# Side-chain swaps in a minibinder against a Sphingomonas TonB domain protein

The target is a TonB C-terminal domain-containing protein from Sphingomonas, and the sequence shown may cover just one domain. The site is mostly loop, with a short adjoining strand.

Target sequence: MIALLLAPLAAAGMTAPAPPSTSVGLHQWRQLAGKRLRADKVVEDSRCPMNARCVWAGRTTVKVTLRDGARSRTANVTLGEAIPFAGGRLALVSVSPERMAGAQPRRPAPYRFTFQFRRD

Starting binder, 81 residues: GMSEEELKERLKELAEEQKKEGFPVGLIFLIPPNLSKKQRREARRAFRKQARWIKRYLREKYGVSTSKVEVFIERLEEANQ

A model of the two together, with the target as the first chain:
């Protein structure tokens, strides 16, 4: 007679893994989910200063160069939005530094952009 | 596109937030990149007129000091290819 011992499986507290993301500065190349990405230019940065409350929302739009193997293209990506690319979607999810109303530093911090890629 | 009624509702919310938090009310106006010099002057004039209306409305309706309203008029950059 074979006694079967059932060990309880510990249920891991699983959260869904975050999509691949990367932080990139202006004119820098970064890898993201096997693709290459460069932030070329800030087309617009009209975000409401973090120390104000604005009548209407602002936006940030960044021109990027995207490479997937030999294929290359440019596109504009707006903060909080995504564009189709390479079988998925490329999203601009954060931009630093935040805007501030009032006195401005003489040497502003350089831009950094966080992108995520989500496969379709 | 914000209607006058939508604008007034937003201004009520902002007046309440300003009184609670003390942060200024922000107005961000964007000048399109392909305007002539004359058109840019006209746009700025129109934006200042709207800003004056909003400031007056907030002061008269909700008692928000005009010094607590900050106006930013920014020129959009031309897209480069």

The binder sets its first helix and two strands against the target's stretch from Lys41 to Trp56 and the nearby Arg99. All structures here are computed, and every verdict on binding comes from a prediction about the interface, never from a measurement. Each mutant is built from and compared with the parent, meaning the best design up to that point.

## Glycine 26 to methionine

The binder's Gly26, in its first strand, pairs backbone to backbone with the target's Arg53 and Val55. If we introduce methionine, should we expect the binder to improve?

No, expect a steep decline. The mutant has no reliable modelled placement on the target. A long side chain may lack room among this parent's neighboring residues.

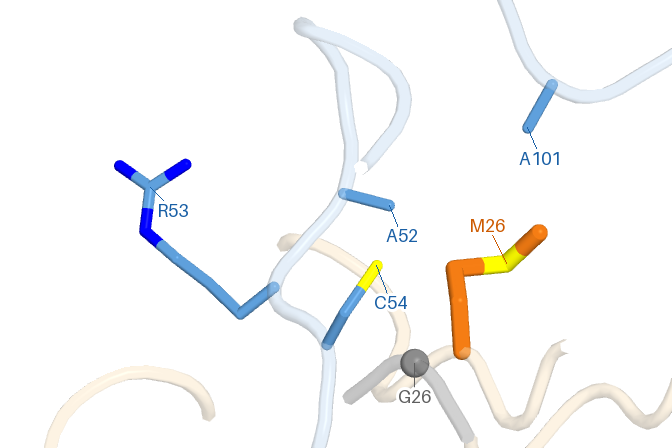
Glycine 26 to methionine near target Ala52, Arg53, Cys54 and Ala101, with the old side chain gray, the new one orange and the target's residues blue. Here and below, any dashes link polar atoms that lie close in one sampled model; some don't hold up in repeat predictions, and the text doesn't count them.

## Isoleucine 28 to tyrosine

On the same binder strand, Ile28 rests against target Ser46 and Cys54, and its backbone hydrogen-bonds to Trp56. How does a tyrosine mutant fare against the parent?

It is predicted to fare far worse, and its position on the target becomes uncertain. The ring is probably too large for the space isoleucine fills.

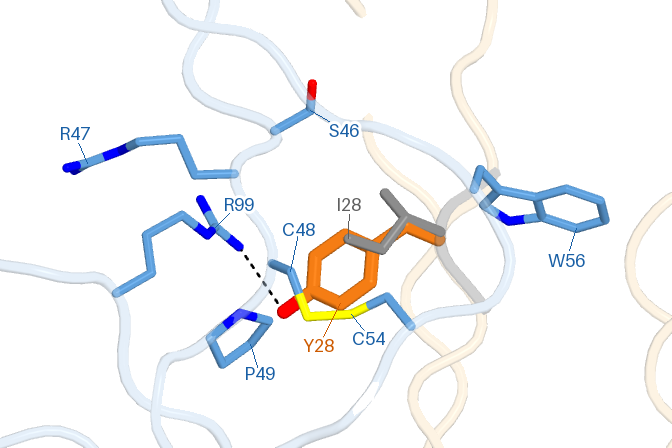
Isoleucine 28 to tyrosine, with target Ser46, Pro49, Cys54 and Trp56.

## Glutamine 81 to glutamate

Gln81 ends the binder and makes no lasting contact with the target. Would glutamate strengthen the grip?

No, predicted binding stays roughly where it was, and the parent is kept. Glu81 only grazes target Lys63. Opposite charges on a mobile, exposed tail probably gain little from meeting.

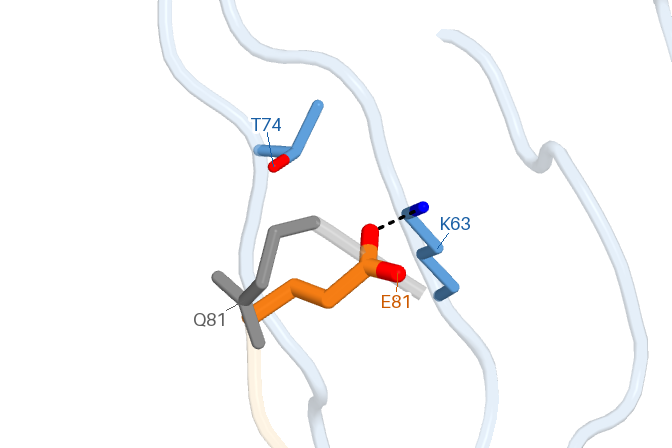
Glutamine 81 to glutamate near target Lys63 and Thr74, with the old binder laid onto the new pose.

## Glutamate 74 to glutamine

Glu74, in the binder's second strand, forms a salt bridge with target Arg99. Should we expect an improvement from glutamine?

Yes, improvement is expected, and this mutant becomes the parent. Gln74 hydrogen-bonds to Arg99 and to the backbone of target Asp45. An amide can donate hydrogen bonds as well as accept them, and a neutral group may sit more comfortably near the target's acidic Glu44 and Asp45.

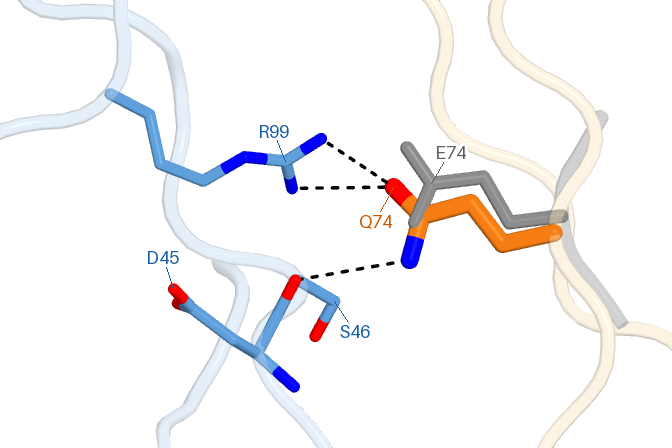
Glutamate 74 to glutamine, with target Asp45, Ser46 and Arg99.

## Isoleucine 28 to proline

In this parent, Ile28 touches target Ser46 and hydrogen-bonds through its backbone to Trp56. How does proline compare?

It fares far worse in the prediction, which yields no dependable complex. Proline restricts the backbone and lacks an amide hydrogen, so it likely distorts the strand that lies along the target.

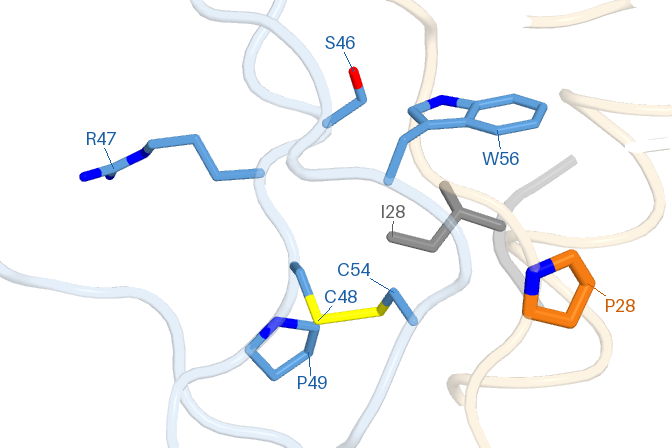
Isoleucine 28 to proline, with target Ser46, Pro49, Cys54 and Trp56.

## Arginine 10 to isoleucine

From the binder's first helix, Arg10 hydrogen-bonds to the backbone of target Cys54 and Val55 and leans on Val55. Would isoleucine tighten the hold?

No, the predicted grip weakens sharply, with no trustworthy placement. Isoleucine is hydrophobic enough to suit valine, but it has neither arginine's reach nor its hydrogen-bond donors, which probably matter more.

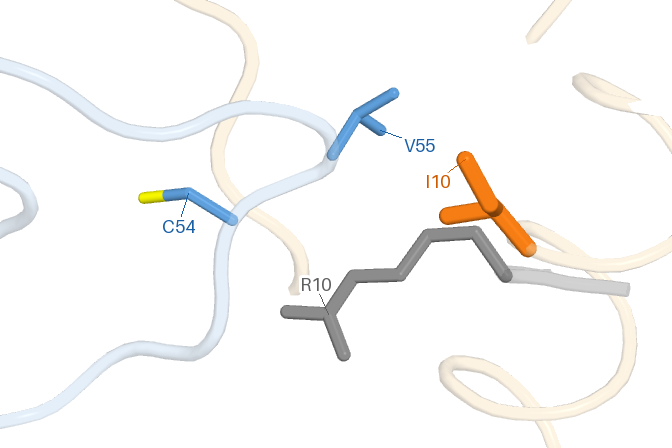
Arginine 10 to isoleucine, with target Cys54 and Val55.

## Valine 25 to alanine

Val25, in the binder's first strand, only brushes target Arg53 and Val55. If we introduce alanine, should the binder improve?

No, expect a large decline, with the docking left in doubt. Such light contacts do not explain the loss. Valine favors strands and may support the binder's own fold here.

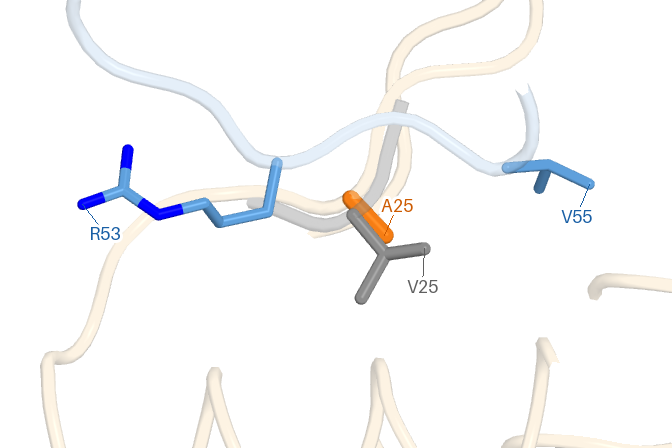
Valine 25 to alanine, with target Arg53 and Val55.

## Leucine 14 to tyrosine

Leu14, on the binder's first helix, nestles against target Arg53, Cys54 and Val55. How does the tyrosine mutant fare?

Far worse, by prediction, and no convincing arrangement emerges. Leucine seems to fit closely between helix and target loop, where a rigid ring with a polar tip could force them apart.

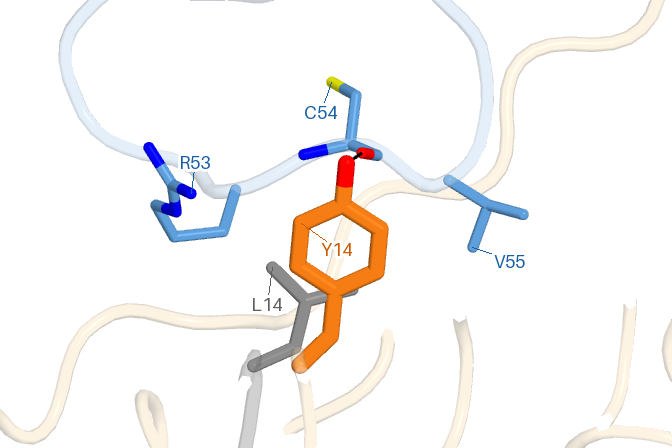
Leucine 14 to tyrosine, with target Arg53, Cys54 and Val55.

## Leucine 30 to tyrosine

Leu30, in the binder's first strand, lies against target Glu44 and Ser46. Would tyrosine strengthen binding?

No, modelled binding is much weaker and the complex is poorly defined. Although these target residues are polar, any benefit from a hydroxyl is probably outweighed by the ring's bulk.

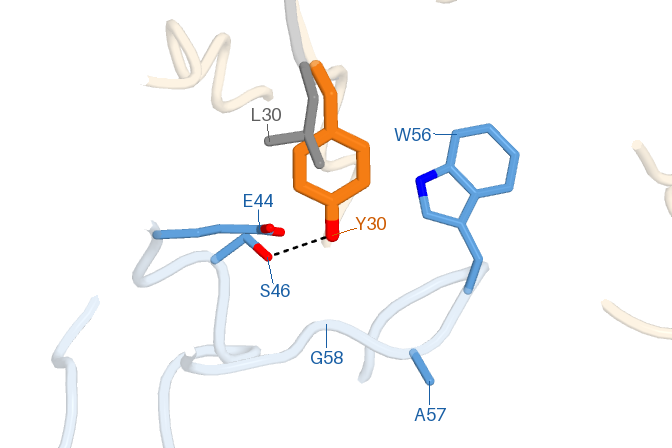
Leucine 30 to tyrosine, with target Glu44, Ser46 and Trp56.

## Arginine 10 to valine

The parent's Arg10 still reaches the backbone of target Cys54 and Val55 and rests on Val55. Should we expect valine to do better?

No, expect a severe drop, without a reliable placement. Like isoleucine, valine is short, branched and unable to hydrogen-bond through its side chain. Both results suggest that this position needs a long donor.

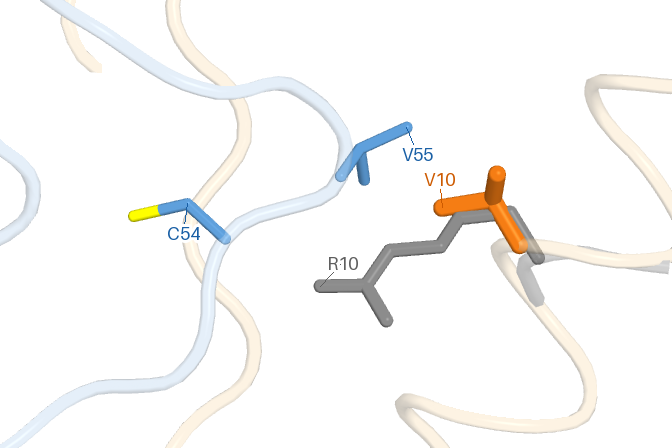
Arginine 10 to valine near target Cys54 and Val55, with the mutant laid onto the earlier design's pose.

## Leucine 7 to phenylalanine, glutamate 17 to glutamine and proline 24 to leucine

On the binder's first helix, Leu7 grazes target Val55 and Glu17 grazes Arg53. Pro24, in the following loop, touches Ala52 and pairs its backbone with Arg53. How do these three swaps fare together?

They are predicted to fare worse, so the parent stays. Phe7 settles against Val55, Gln17 still skims Arg53, and Leu24 keeps proline's contacts while adding a backbone bond to Asn51. Elsewhere, binder Glu70 meets target Ala101 and binder Leu27 leaves Trp56.

The added contacts evidently do not pay. A looser loop or the lost charge near Arg53 could be responsible, but no single swap can be blamed.

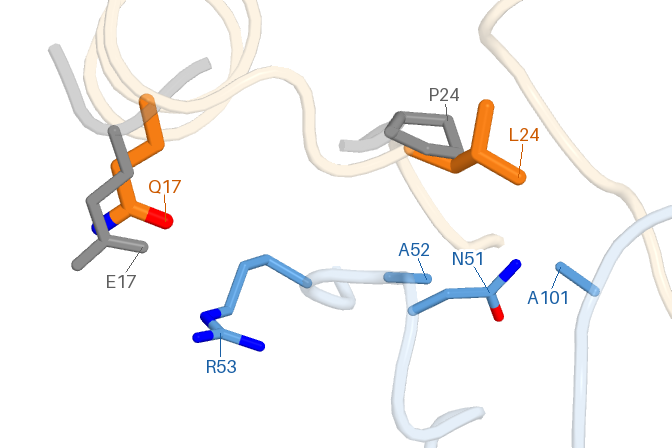
Proline 24 to leucine and glutamate 17 to glutamine, with target Asn51, Ala52, Arg53 and Ala101.

## Leucine 27 to alanine, phenylalanine 47 to lysine and phenylalanine 72 to glutamate

In the binder's strands, Leu27 lies against target Val55 and Trp56, and Phe72 against Pro49. Phe47, in its second helix, has no persistent target contact. Would this combination strengthen the grip?

Yes, predicted binding strengthens, and all three swaps pass into the new parent. Ala27 touches Val55 and Trp56 only lightly, and Lys47 stays clear of the target. Glu72 forms a salt bridge with Arg99, while binder Gln74 gives up its hydrogen bond to that arginine. The new charge pair is a plausible contributor, though this mutant cannot separate the three effects.

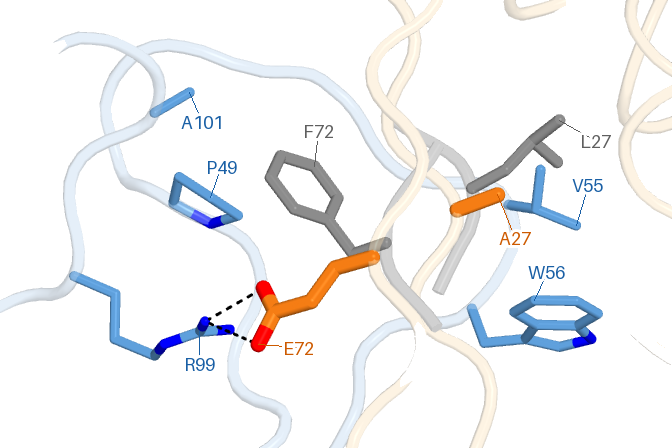
Leucine 27 to alanine and phenylalanine 72 to glutamate, with target Pro49, Val55, Trp56 and Arg99.

## Glutamate 72 to glutamine

The binder's Glu72 now pairs with the positive charge of target Arg99. If we introduce glutamine, should we expect improvement?

No, expect a decline. Gln72 still hydrogen-bonds to Arg99, but the salt bridge is gone. The side chains are nearly the same size, so charge is the likely difference. The same swap helps at position 74, where the amide finds an additional backbone partner.

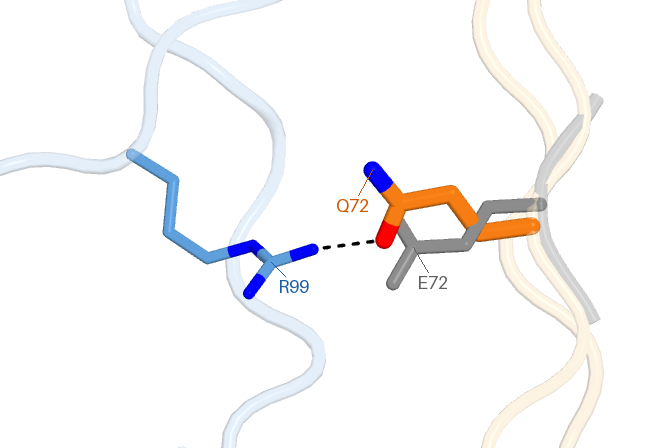
Glutamate 72 to glutamine, with target Arg99.

## Leucine 7 to tyrosine, phenylalanine 29 to methionine and asparagine 80 to tyrosine

The binder's Leu7 skims target Val55, and Phe29, in the first strand, rests on Trp56. Asn80, in the tail, touches Val42 and hydrogen-bonds to its backbone. How does the triple mutant compare with the parent?

It is predicted to fare far worse and cannot be placed with confidence. Losing the aromatic partner of Trp56 could matter, as could either added ring, but the causes remain entangled.

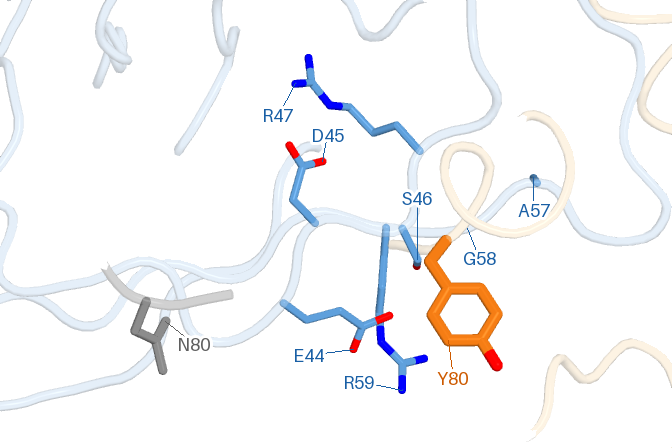
Asparagine 80 to tyrosine near target Glu44, Asp45, Ser46 and Arg47, with the mutant laid onto the earlier design's pose.

## Isoleucine 28 to tryptophan

The binder's Ile28 now sits against target Ser46. Would tryptophan give a firmer grip?

No, the predicted grip is far weaker, with no credible docking. Together with tyrosine and proline, this suggests a position that needs a compact side chain and a regular strand backbone.

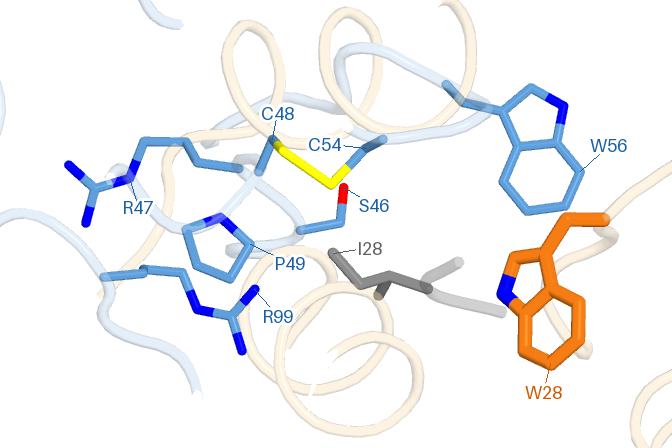
Isoleucine 28 to tryptophan near target Ser46, Pro49, Cys54 and Trp56, with the mutant laid onto the earlier design's pose.

## Glycine 26 to methionine

Gly26 still pairs with the backbone of target Arg53 and Val55, in a parent that now carries Ala27, Lys47, Glu72 and Gln74. Should we expect methionine to improve this binder?

Yes, improvement is expected, and the mutant becomes the parent. Met26 keeps the backbone pairing and adds contact with target Pro49, Ala52 and Cys54, a largely nonpolar patch suited to its flexible chain.

This swap is strongly disfavored in the starting design, so its surroundings matter. Phe72 also lies against Pro49 in that design, and replacing it may free the space, although the other inherited swaps could contribute.

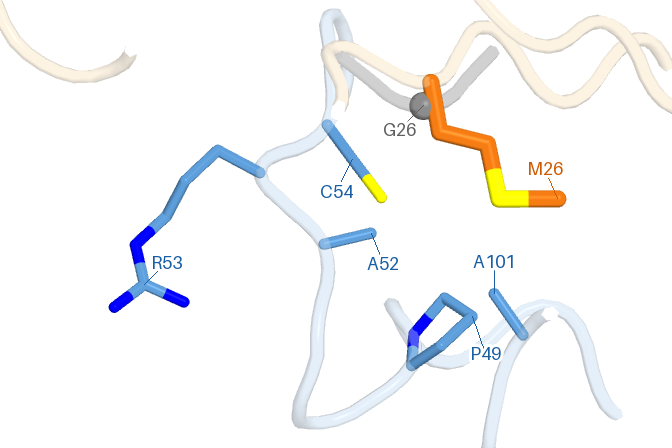
Glycine 26 to methionine, with target Pro49, Ala52, Arg53 and Cys54.

## Glutamine 50 to methionine

Gln50, in the binder's second helix, makes glancing contact with target Trp56. How does methionine fare there?

About equally, by prediction, so the parent is retained. Met50 finds no lasting target contact. The position is probably too peripheral for a more hydrophobic side chain to help.

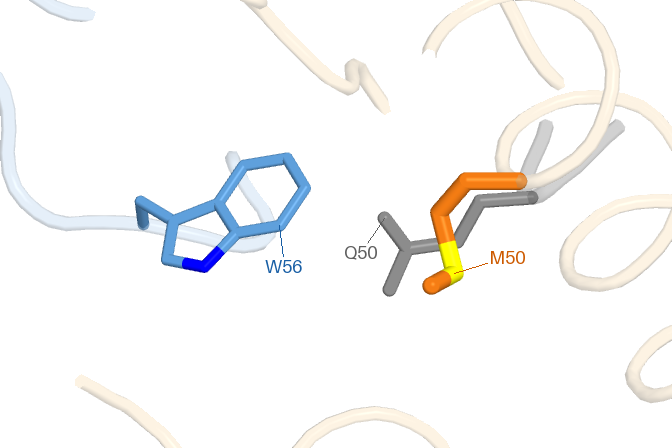
Glutamine 50 to methionine, with target Trp56.

## Glutamate 77 to leucine

Glu77, in the binder's tail, touches target Lys41 and Val43, forms a salt bridge with Lys41 and pairs its backbone with Val43. Would leucine strengthen binding?

No, predicted binding stays about level, and the swap is not kept. Leu77 merely brushes Val42 and Val43, and binder Glu78 loses its backbone hydrogen bond to Lys41. That so much can go at no clear cost suggests the tail contributes little.

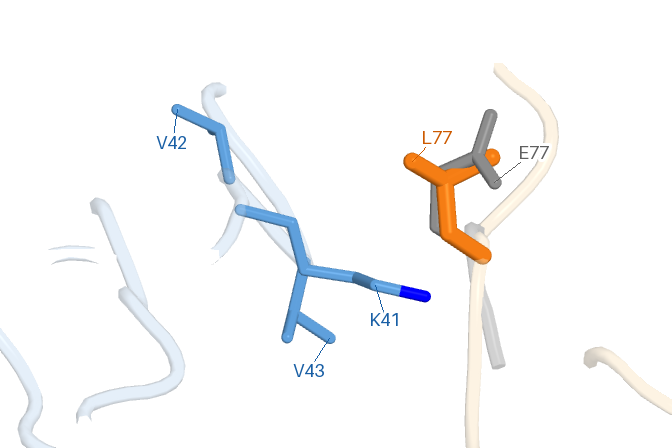
Glutamate 77 to leucine, with target Lys41, Val42 and Val43.

## Methionine 26 to isoleucine

The binder's Met26 covers target Pro49, Ala52 and Cys54 while pairing with the backbone of Arg53 and Val55. If we introduce isoleucine, should we expect improvement?

No, expect no meaningful change, so methionine stays. Ile26 keeps the backbone bonds and the contacts with Pro49 and Ala52 but loses Cys54, and binder Glu77 no longer rests against Lys41. Either hydrophobic side chain seems to cover the patch adequately.

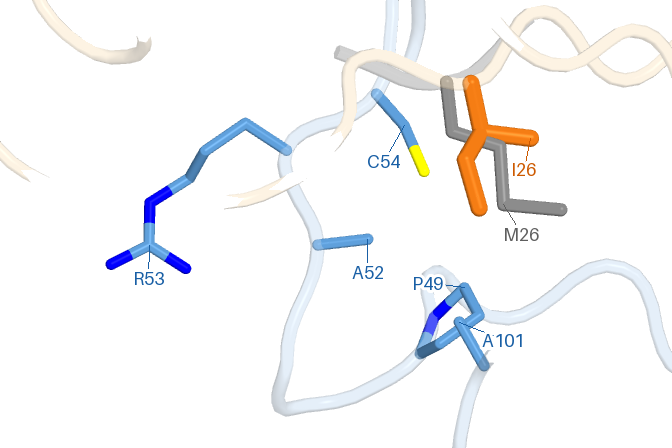
Methionine 26 to isoleucine, with target Pro49, Ala52, Arg53 and Cys54.

## What does this target want from a binder?

The best design carries glycine 26 to methionine, leucine 27 to alanine, phenylalanine 47 to lysine, phenylalanine 72 to glutamate and glutamate 74 to glutamine. It is predicted to bind far better than the starting design, with a confidently modelled interface.

Final binder: GMSEEELKERLKELAEEQKKEGFPVMAIFLIPPNLSKKQRREARRAKRKQARWIKRYLREKYGVSTSKVEVEIQRLEEANQ

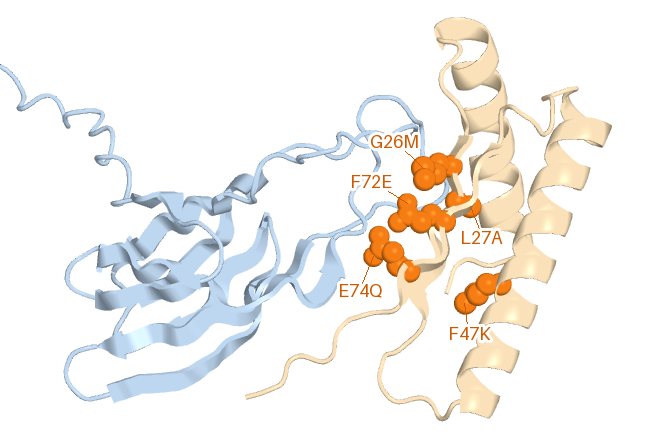
The whole final complex, with the target pale blue, the binder pale orange and side chains that differ from the start as orange spheres.

The predictions favor a binder that pairs its backbone with target Arg53 and Val55 through positions 24 and 26. Around that pairing, they favor a long hydrogen-bond donor, arginine, at binder position 10, leucine at 14, and valine at 25 and isoleucine at 28 in the strand. Methionine or isoleucine at 26 suits the patch around target Pro49 and Ala52, though that benefit appears only in the parent carrying the other four swaps.

On the binder's second strand, the predictions favor a negative charge at 72 for target Arg99 and a neutral amide at 74 for the backbone of Asp45. Binder Glu21 against target Arg53 and binder Phe29 against Trp56 also persist, though neither is tested alone.

The swaps to avoid, by prediction, are large aromatic rings at binder positions 14, 28 and 30, proline at 28, alanine at 25 and short hydrophobic residues at 10. Those tried at 50, 77 and 81 make little computed difference, so the fit around the target's loop from Ser46 to Trp56 and the pairing with Arg99 deserve attention first.